# Designing a nanobody against a DUF5678 domain-containing protein

The target was a DUF5678 domain-containing protein from Planctomycetota.

Target sequence: MNMQEFLKNRQQFCPDELAKYAGKFVAWSPDGSRILASDDDEFRLDATIKASGHDPADVLVSFVPYPDEVILGGGGIVE

Starting nanobody, numbered sequentially rather than by an antibody scheme: DVQLVESGGGLVQPGGSLRLSCAASESTLSGSNMAWYRQGPGEQRELVAVINRYGFTMYADSVKGRFTISRDNAKNMVYLLMSNLRPEDTAVYYCNRFLEGPWGQGTQVTVSS

Folding the sequences together gives this model.
């Protein structure tokens, strides 16, 4: 897995689809193109990641901000 | 508001080494993916290294083989060991949870002969 490819695919993920996970942690596929699992509790994700056929040790997790927030170029959160 | 404090930056000659540290208040960093970012003069902030909660690491191609991210969960610390530094590594370095803000003040690294 390549960091640049992961970030490119993550950035291109459909915003409307991502907004469905607002307020939750999401586990990303190794290439950053798909959400494998989501949960309010970051630690509970491991079981779902395993069920999807992936090793939690190789997976990155991020938090999804609420849909009315705007992130402008630098990762800031603006209401 | 500062929950993460970066330190260890400074002025170093090309080919030199530095170890950056990221200290957190008594938060739950041990369960988080952690990352180092940098922003050079007039540049956008870029992801440099990430470490997941199990110790898996990824690096930007520009630093692979020269930088090492690590963590000490007992001390709630994350580190970036930078070796064989080059002038283009000059930047303010930031530590944060992976793909999260807000940002702290960072620590300045300047590589100059």
């Amino acid at each position: 897995m390549n960091m640049q490819e992961f970030l490119k695919n993550r950035q291109q993920f459909c915003p409307d689809e991502l907004a469905k996970y607002a307020g939750k942690f999401v586990a990303w596929s190794p290439d950053g193109s798909r959400i494998l699992a989501s949960d309010d509790d970051e630690f509970r994700l491991d079981a779902t990641i395993k069920a999807s056929g992936h090793d939690p040790a190789d997976v990155l997790v991020s938090f999804v901000p609420y849909p009315d927030e705007v992130i402008l170029g630098g990762g800031g959160i603006v209401e | 508001d500062v929950q993460l404090v970066e330190s260890g930056g400074g002025l170093v000659q090309p080919g030199g080494s530095l170890r950056l540290s990221c200290a957190a208040s008594e938060s739950t960093l041990s369960g988080s993916n952690m990352a180092w970012y940098r922003q050079g003069p007039g540049e956008q902030r870029e992801l440099v290294a990430v470490i997941n909660r199990y110790g898996f690491t990824m690096y930007a191609d520009s630093v692979k083989g020269r930088f090492t991210i690590s963590r000490d969960n007992a001390k709630n610390m994350v580190y970036l060991l930078m070796s064989n530094l080059r002038p283009e590594d000059t930047a303010v370095y930031y530590c944060n949870r992976f793909l999260e803000g807000p940002w702290g003040q960072g620590t300045q690294v300047t590589v100059s002969s």

All structures and binding effects described here were predicted by computation, not measured.

## Round 1: Gly31His and Glu100Ala

Gly31His and Glu100Ala were together predicted to strengthen binding over the starting nanobody. In CDR1, Gly31 had only grazed target Glu42 and Phe43, whereas the histidine ring lay against Phe43. In CDR3, Ala100 gave up a faint contact with target Phe63. The ring contact offered a plausible explanation, but neither mutation was tested alone. This variant became the working design.

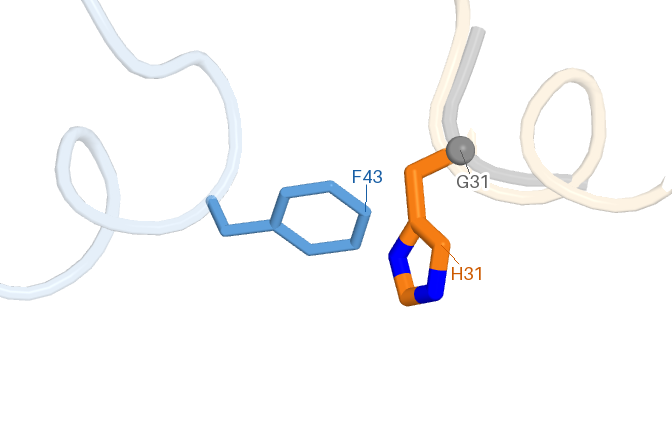
Gly31His beside target Phe43, with the old side chain gray, the new one orange and the target blue. Only one of the repeated predictions is pictured each time, with dashes for its possible hydrogen bonds; the discussion ignores those that don't recur across predictions.

## Round 2: Phe56Lys

Phe56Lys in CDR2 was computed to be unfavorable and was dropped. Phenylalanine had rested against target Asp58 and Leu60. Lysine formed a salt bridge with Asp58 but left Leu60, while binder Asn52 lost its hydrogen bond to the target Val59 backbone and binder Met58 lost target Phe6. The charge pair apparently did not repay these combined losses.

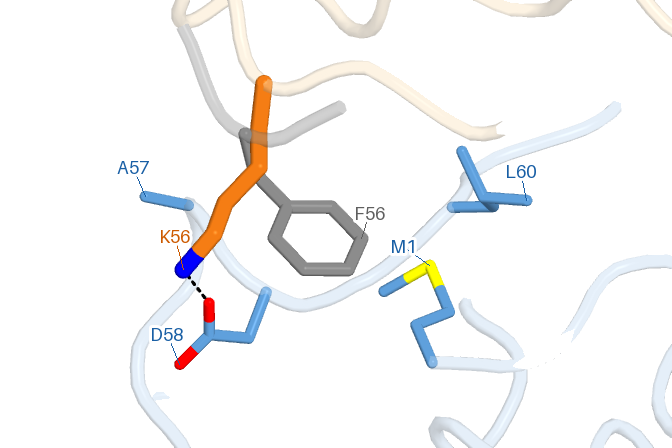
Phe56Lys with target Met1, Ala57, Asp58 and Leu60.

## Round 3: Arg53Ala

Predicted affinity was higher with Arg53Ala, which joined the working design. This CDR2 arginine had formed a salt bridge with target Asp46. Alanine made no lasting contact, and binder Phe56 also lost touch with target Asp58. The contacts did not explain the gain, although immobilizing and desolvating an arginine can cost more than a salt bridge returns.

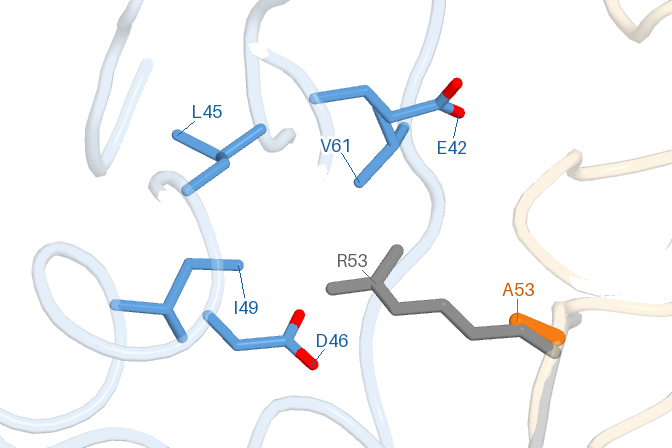
Arg53Ala near target Glu42, Leu45, Asp46 and Ile49.

## Round 4: Asn33Trp and Pro102His

Asn33Trp with Pro102His was predicted to weaken binding greatly, and both were discarded. Asn33 in CDR1 had fitted against target Leu60 and Val61 and hydrogen-bonded to the Val61 backbone; Pro102 in CDR3 had made no consistent contact. The variant could not be placed reliably on the target. Tryptophan may have been too bulky, though replacing proline could also have altered CDR3.

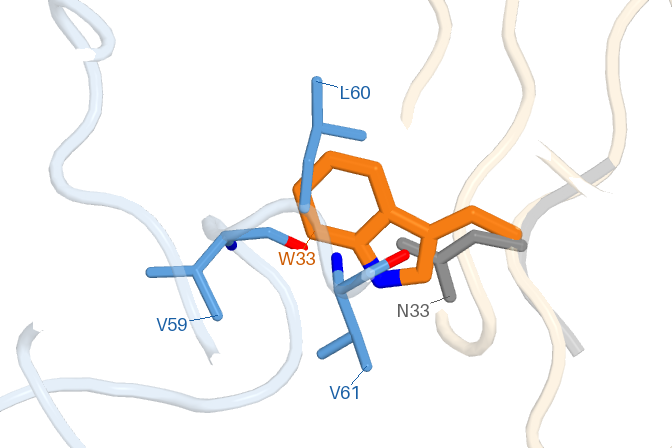
Asn33Trp overlaid on the earlier pose, with target Val59, Leu60 and Val61.

## Round 5: Ser32Lys, Tyr54Lys, Met58Val and Leu99Thr

Combining Ser32Lys, Tyr54Lys, Met58Val and Leu99Thr gave much lower predicted affinity, so the working design stood. Ser32 had only brushed target Glu42, but Tyr54 had engaged target Asp46, Pro56 and Ala57. Met58 had met target Met1, Met3 and Phe6, and Leu99 target Arg10 and Ser62. Losing so much packing was a likely cause, but no dependable bound structure emerged and no single mutation could be blamed.

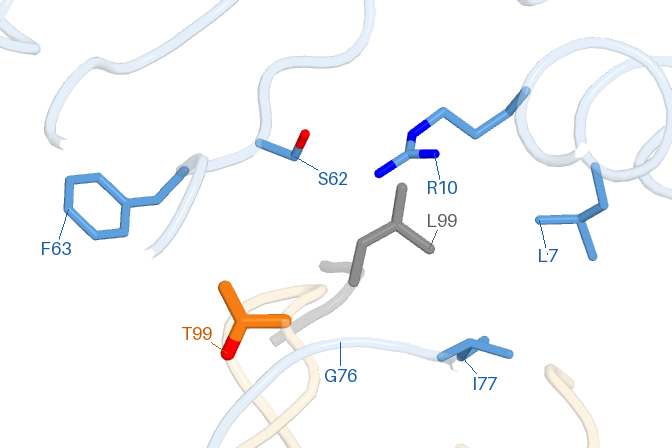
Leu99Thr overlaid on the earlier pose, near target Arg10, Ser62 and Phe63.

## Round 6: Phe56Lys

Phe56Lys, now tried alongside Ala53, was again predicted to weaken binding and was left out. Lysine paired with target Asp58 and reached Met1, but lost Leu60, and binder Met58 again parted from target Phe6. The repeat suggested that position 56 preferred a nonpolar side chain despite the nearby acid.

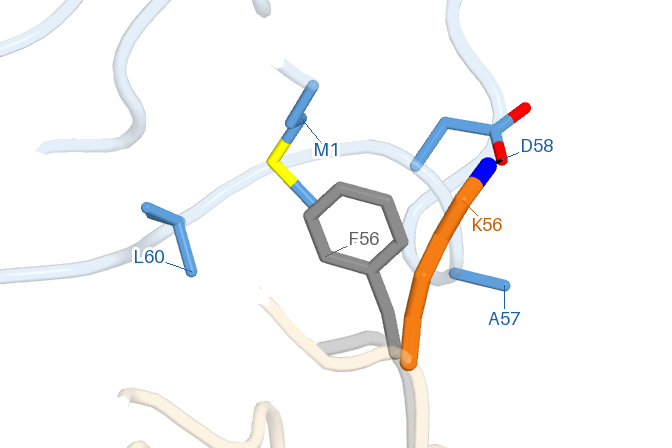
Phe56Lys among target Met1, Ala57, Asp58 and Leu60.

## Round 7: Phe56Trp and Phe98Leu

Phe56Trp plus Phe98Leu was computed to be strongly unfavorable and was not kept. Trp56 retained target Leu60 and added Met1 and Pro30, whereas Leu98 in CDR3 retained target Leu60 but lost Phe6. Binder Val50 lost Leu60, while binder Met58 and Trp103 gained target Asn2 and Leu72, respectively. The Phe98 ring may have mattered more than the new contacts, but its effect was not isolated.

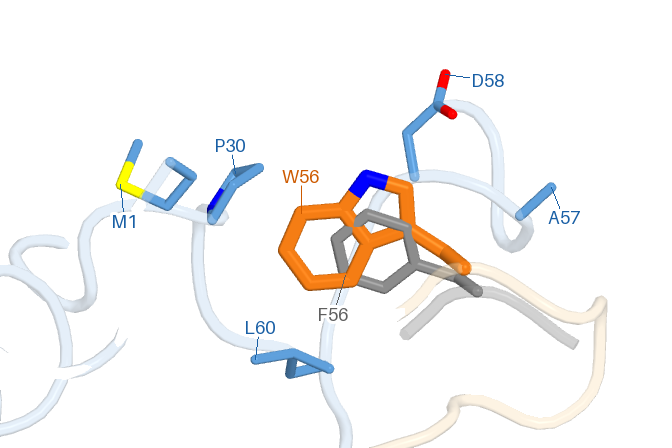
Phe56Trp with target Met1, Pro30 and Leu60.

## Round 8: Phe56Trp, Met58Glu, Tyr59His and Pro102Leu

Predicted affinity was far lower with Phe56Trp, Met58Glu, Tyr59His and Pro102Leu, and none was retained. No reliable binding mode was found. Previously, Phe56 had contacted target Leu60, Tyr59 had skimmed target Met3, and Pro102 had lacked a stable partner. Glu58 was one suspect, because it introduced a charge where methionine had met the target's nonpolar Met1, Met3 and Phe6.

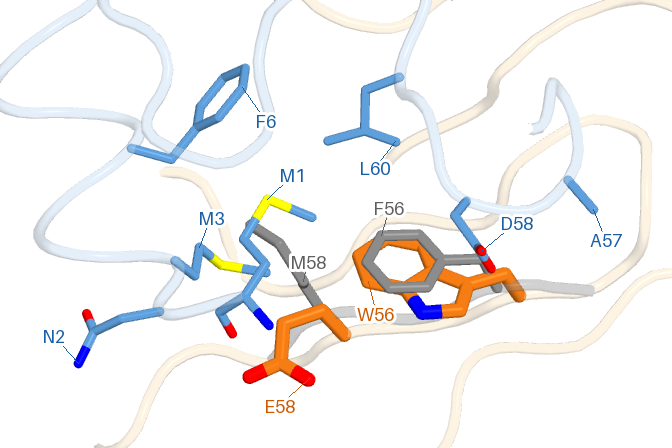
Met58Glu and Phe56Trp with target Met1, Met3, Phe6 and Leu60.

## Round 9: Val50Leu

Val50Leu in CDR2 was predicted to weaken binding sharply, so valine stayed. Leucine preserved the contact with target Leu60 and added Met3, while binder Met58 gained target Asn2 and binder Asp61 gained target Gln4. These additions did not account for the result. The longer side chain may have crowded a space that valine already filled well.

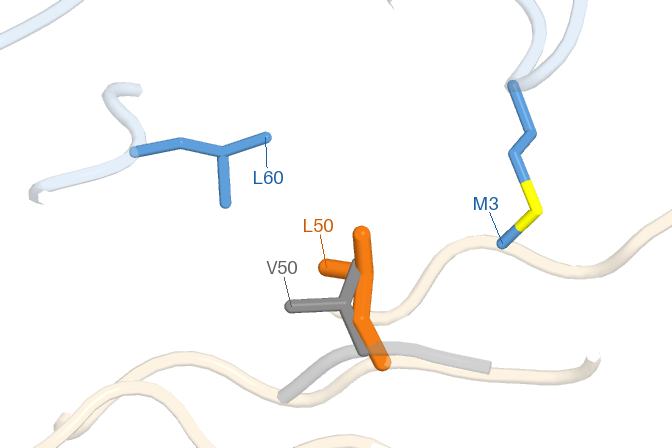
Val50Leu beside target Met3 and Leu60.

## Round 10: Arg97Asn

Arg97Asn in CDR3 was computed to be highly unfavorable and was rejected. Arginine had made only glancing contact with target Glu42; asparagine made no persistent contact, and the nanobody shifted on the target. Arg97 may have supported the loop's shape or supplied longer-range attraction to this acidic region.

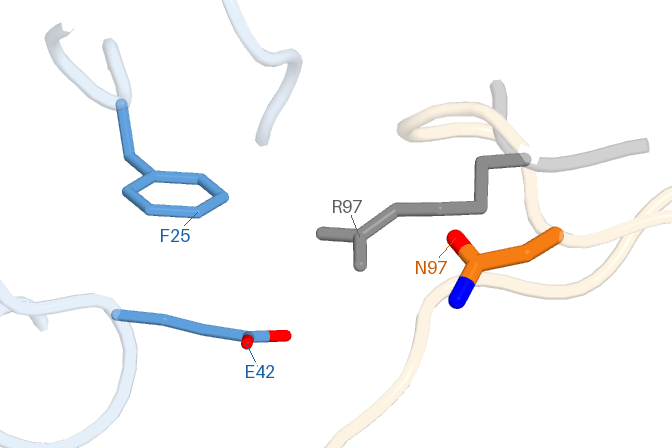
Arg97Asn with target Phe25 and Glu42.

## Round 11: Ser32Thr and Asn52Tyr

With Ser32Thr and Asn52Tyr, predicted affinity was much lower, and the working design was unchanged. Ser32 had scarcely reached target Glu42, but Asn52 had hydrogen-bonded to the backbone of target Ala57 and Val59. The variant had no trustworthy placement. A large phenol probably could not reproduce the small amide's bonding geometry, although the threonine may have contributed too.

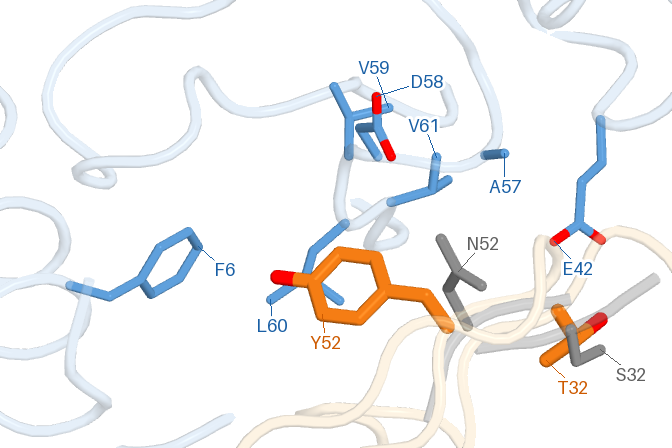
Asn52Tyr and Ser32Thr overlaid on the earlier pose, with target Glu42, Ala57 and Val59.

## Round 12: Asn33Thr

Asn33Thr was predicted to strengthen binding and was carried forward. Like asparagine, threonine sat against target Leu60 and Val61 and hydrogen-bonded to the Val61 backbone. Binder Met58 gained target Asn2, and binder Val50 lost target Leu60. The contacts gave no clear explanation; a compact, beta-branched residue may have held the same interactions with less flexibility.

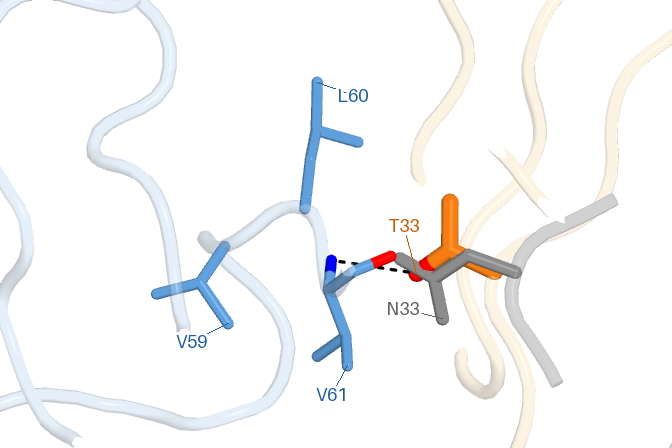
Asn33Thr alongside target Val59, Leu60 and Val61.

## Round 13: Leu99Ser

Leu99Ser in CDR3 gave far lower predicted affinity and was set aside. Leucine had lain against target Ser62 and Ile77, whereas serine met Phe63 in a shifted complex. Binder Val50 regained target Leu60 and binder Phe98 reached target Arg10, but binder Tyr54 lost its packing against target Asp46. Leucine's nonpolar bulk seemed to help set the nanobody's orientation.

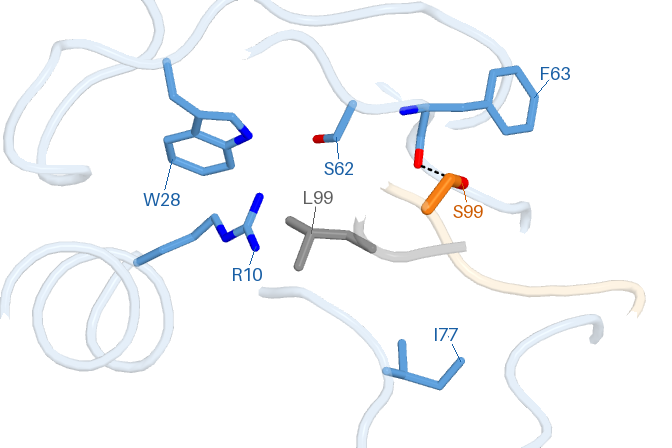
Leu99Ser with target Arg10, Ser62, Phe63 and Ile77.

## Round 14: Ser32Asn and Phe56Leu

Ser32Asn and Phe56Leu left predicted affinity about the same and were not adopted. Ser32 had by now formed a hydrogen bond with target Glu42, while asparagine only brushed Glu42 and Phe25. Leu56 traded target Leu60 for Met1 and Asp58, and binder Met58 picked up Leu60. Either both mutations were tolerated or their effects cancelled.

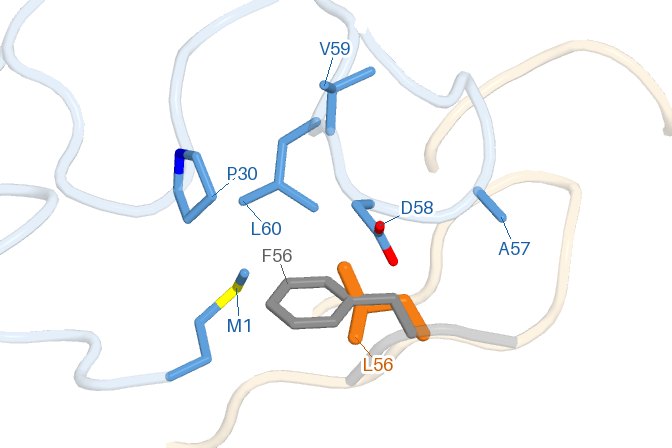
Phe56Leu near target Met1, Asp58 and Leu60.

## Round 15: Thr28Ser, Leu29Ile, Ser32Met and Met34Leu

The CDR1 mutations Thr28Ser, Leu29Ile, Ser32Met and Met34Leu were computed to be favorable, and all entered the working design. Ser28 lost threonine's contact with target Phe43, Met32 exchanged the hydrogen bond to target Glu42 for a light touch, and positions 29 and 34 still had no regular partner. However, Glu42 gained a hydrogen bond from binder His31 and a salt bridge with binder Arg97. The set may therefore have acted indirectly, by repositioning its neighbors.

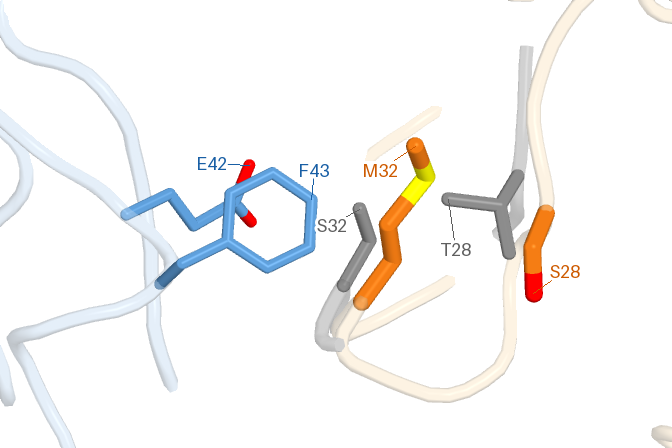
Ser32Met and Thr28Ser with target Glu42 and Phe43.

## Round 16: His31Arg, Tyr54Met, Met58Leu and Phe98Glu

His31Arg, Tyr54Met, Met58Leu and Phe98Glu were jointly predicted to weaken binding severely and were discarded. His31 and Tyr54 had hydrogen-bonded to target Glu42 and Asp46, respectively, while Met58 and Phe98 had both covered target Phe6 and Leu60. Glutamate seemed poorly suited to that nonpolar patch, but with several mutations and no credible bound structure, the cause remained uncertain.

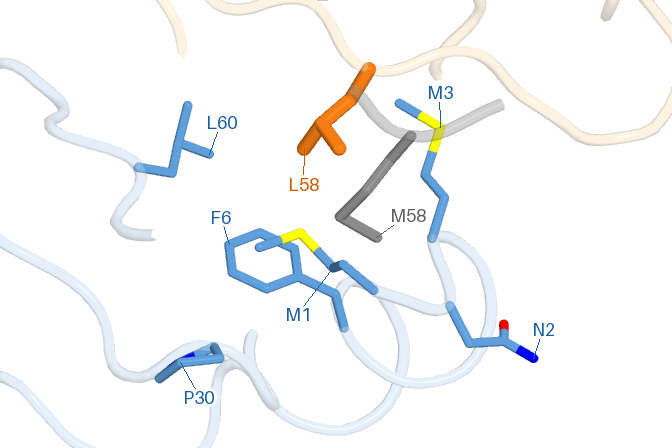
Met58Leu with target Met3, Phe6 and Leu60.

## Round 17: Thr33Asn, Phe56Trp, Tyr59Ile and Leu99Ser

Predicted affinity was much lower after Thr33Asn, Phe56Trp, Tyr59Ile and Leu99Ser, so none was kept. The first three preserved their positions' contacts. Ser99 stayed against target Ser62 and added a hydrogen bond to Arg10, while the nanobody moved and its Asp61 reached target Gln4. Ser99 and Asn33 had each fared worse in single comparisons, so both plausibly contributed.

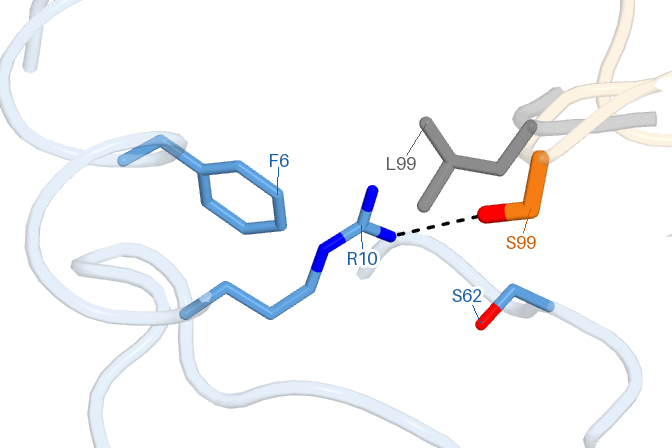
Leu99Ser beside target Phe6, Arg10 and Ser62.

## Round 18: Phe56Leu

Phe56Leu alone was computed to be roughly neutral, and the working design kept phenylalanine. Leucine again exchanged target Leu60 for Met1 and Asp58. Since lysine had also left Leu60, its penalty probably arose from its charge or its disturbance of neighbors, rather than from that lost contact alone.

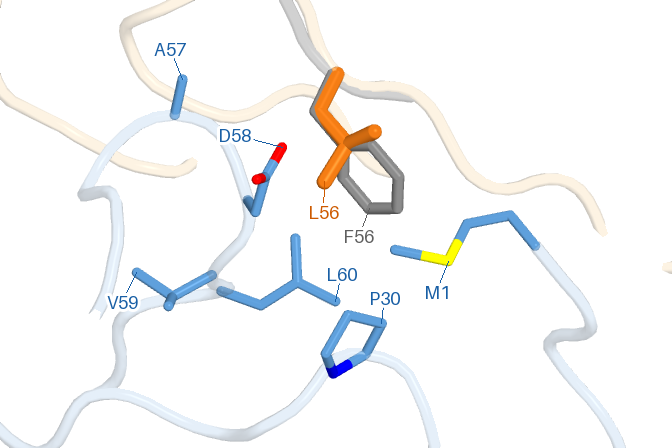
Phe56Leu with target Met1, Pro30, Asp58 and Leu60.

## Round 19: Tyr54Asp

Tyr54Asp in CDR2 was predicted to weaken binding and was not retained. Tyrosine had hydrogen-bonded to target Asp46 and rested against Asp46, Pro56 and Ala57; aspartate kept only Ala57. The likely costs were the lost ring surface and hydrogen bond, perhaps compounded by repulsion from Asp46.

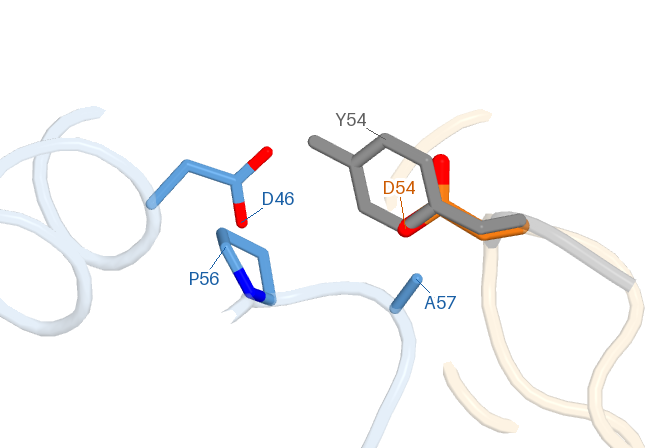
Tyr54Asp with target Asp46, Pro56 and Ala57.

## The final design and what the target wanted

The best design emerged from round 15, with far higher predicted affinity than the start and a confidently modelled interface. It carried Thr28Ser, Leu29Ile, Gly31His, Ser32Met, Asn33Thr, Met34Leu, Arg53Ala and Glu100Ala.

Final sequence: DVQLVESGGGLVQPGGSLRLSCAASESSISHMTLAWYRQGPGEQRELVAVINAYGFTMYADSVKGRFTISRDNAKNMVYLLMSNLRPEDTAVYYCNRFLAGPWGQGTQVTVSS

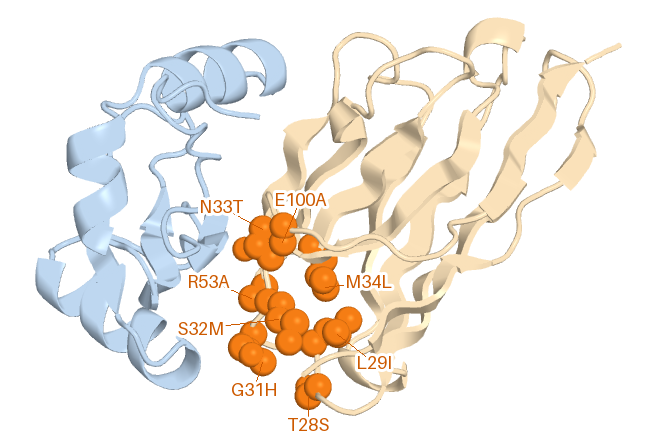
The final complex, with the target pale blue, the binder pale orange and side chains differing from the start as orange spheres.

The predictions favored nonpolar cover for the target's helical Met3, Phe6 and Leu7 and its strand residue Leu60, supplied by binder Leu47, Phe56, Met58 and Phe98. Position 56 accepted phenylalanine or leucine. Along the target's Ala57 to Ser62 stretch, they favored small polar binder residues that bonded to backbone, Thr33 and Asn52, together with the bulk of Leu99. At the acidic helix, binder His31 and Arg97 engaged target Glu42, while the ring and hydrogen bond of binder Tyr54 suited target Asp46.

Single mutations argued against leucine at binder position 50, arginine at 53, aspartate at 54, lysine at 56, asparagine at 97 and serine at 99. Combined mutations suggested, less firmly, avoiding large rings at 33 and 52 and acids at 58 and 98. Overall, the predictions favored side chains of fitting size that preserved the nanobody's orientation over those that merely added a contact or a salt bridge.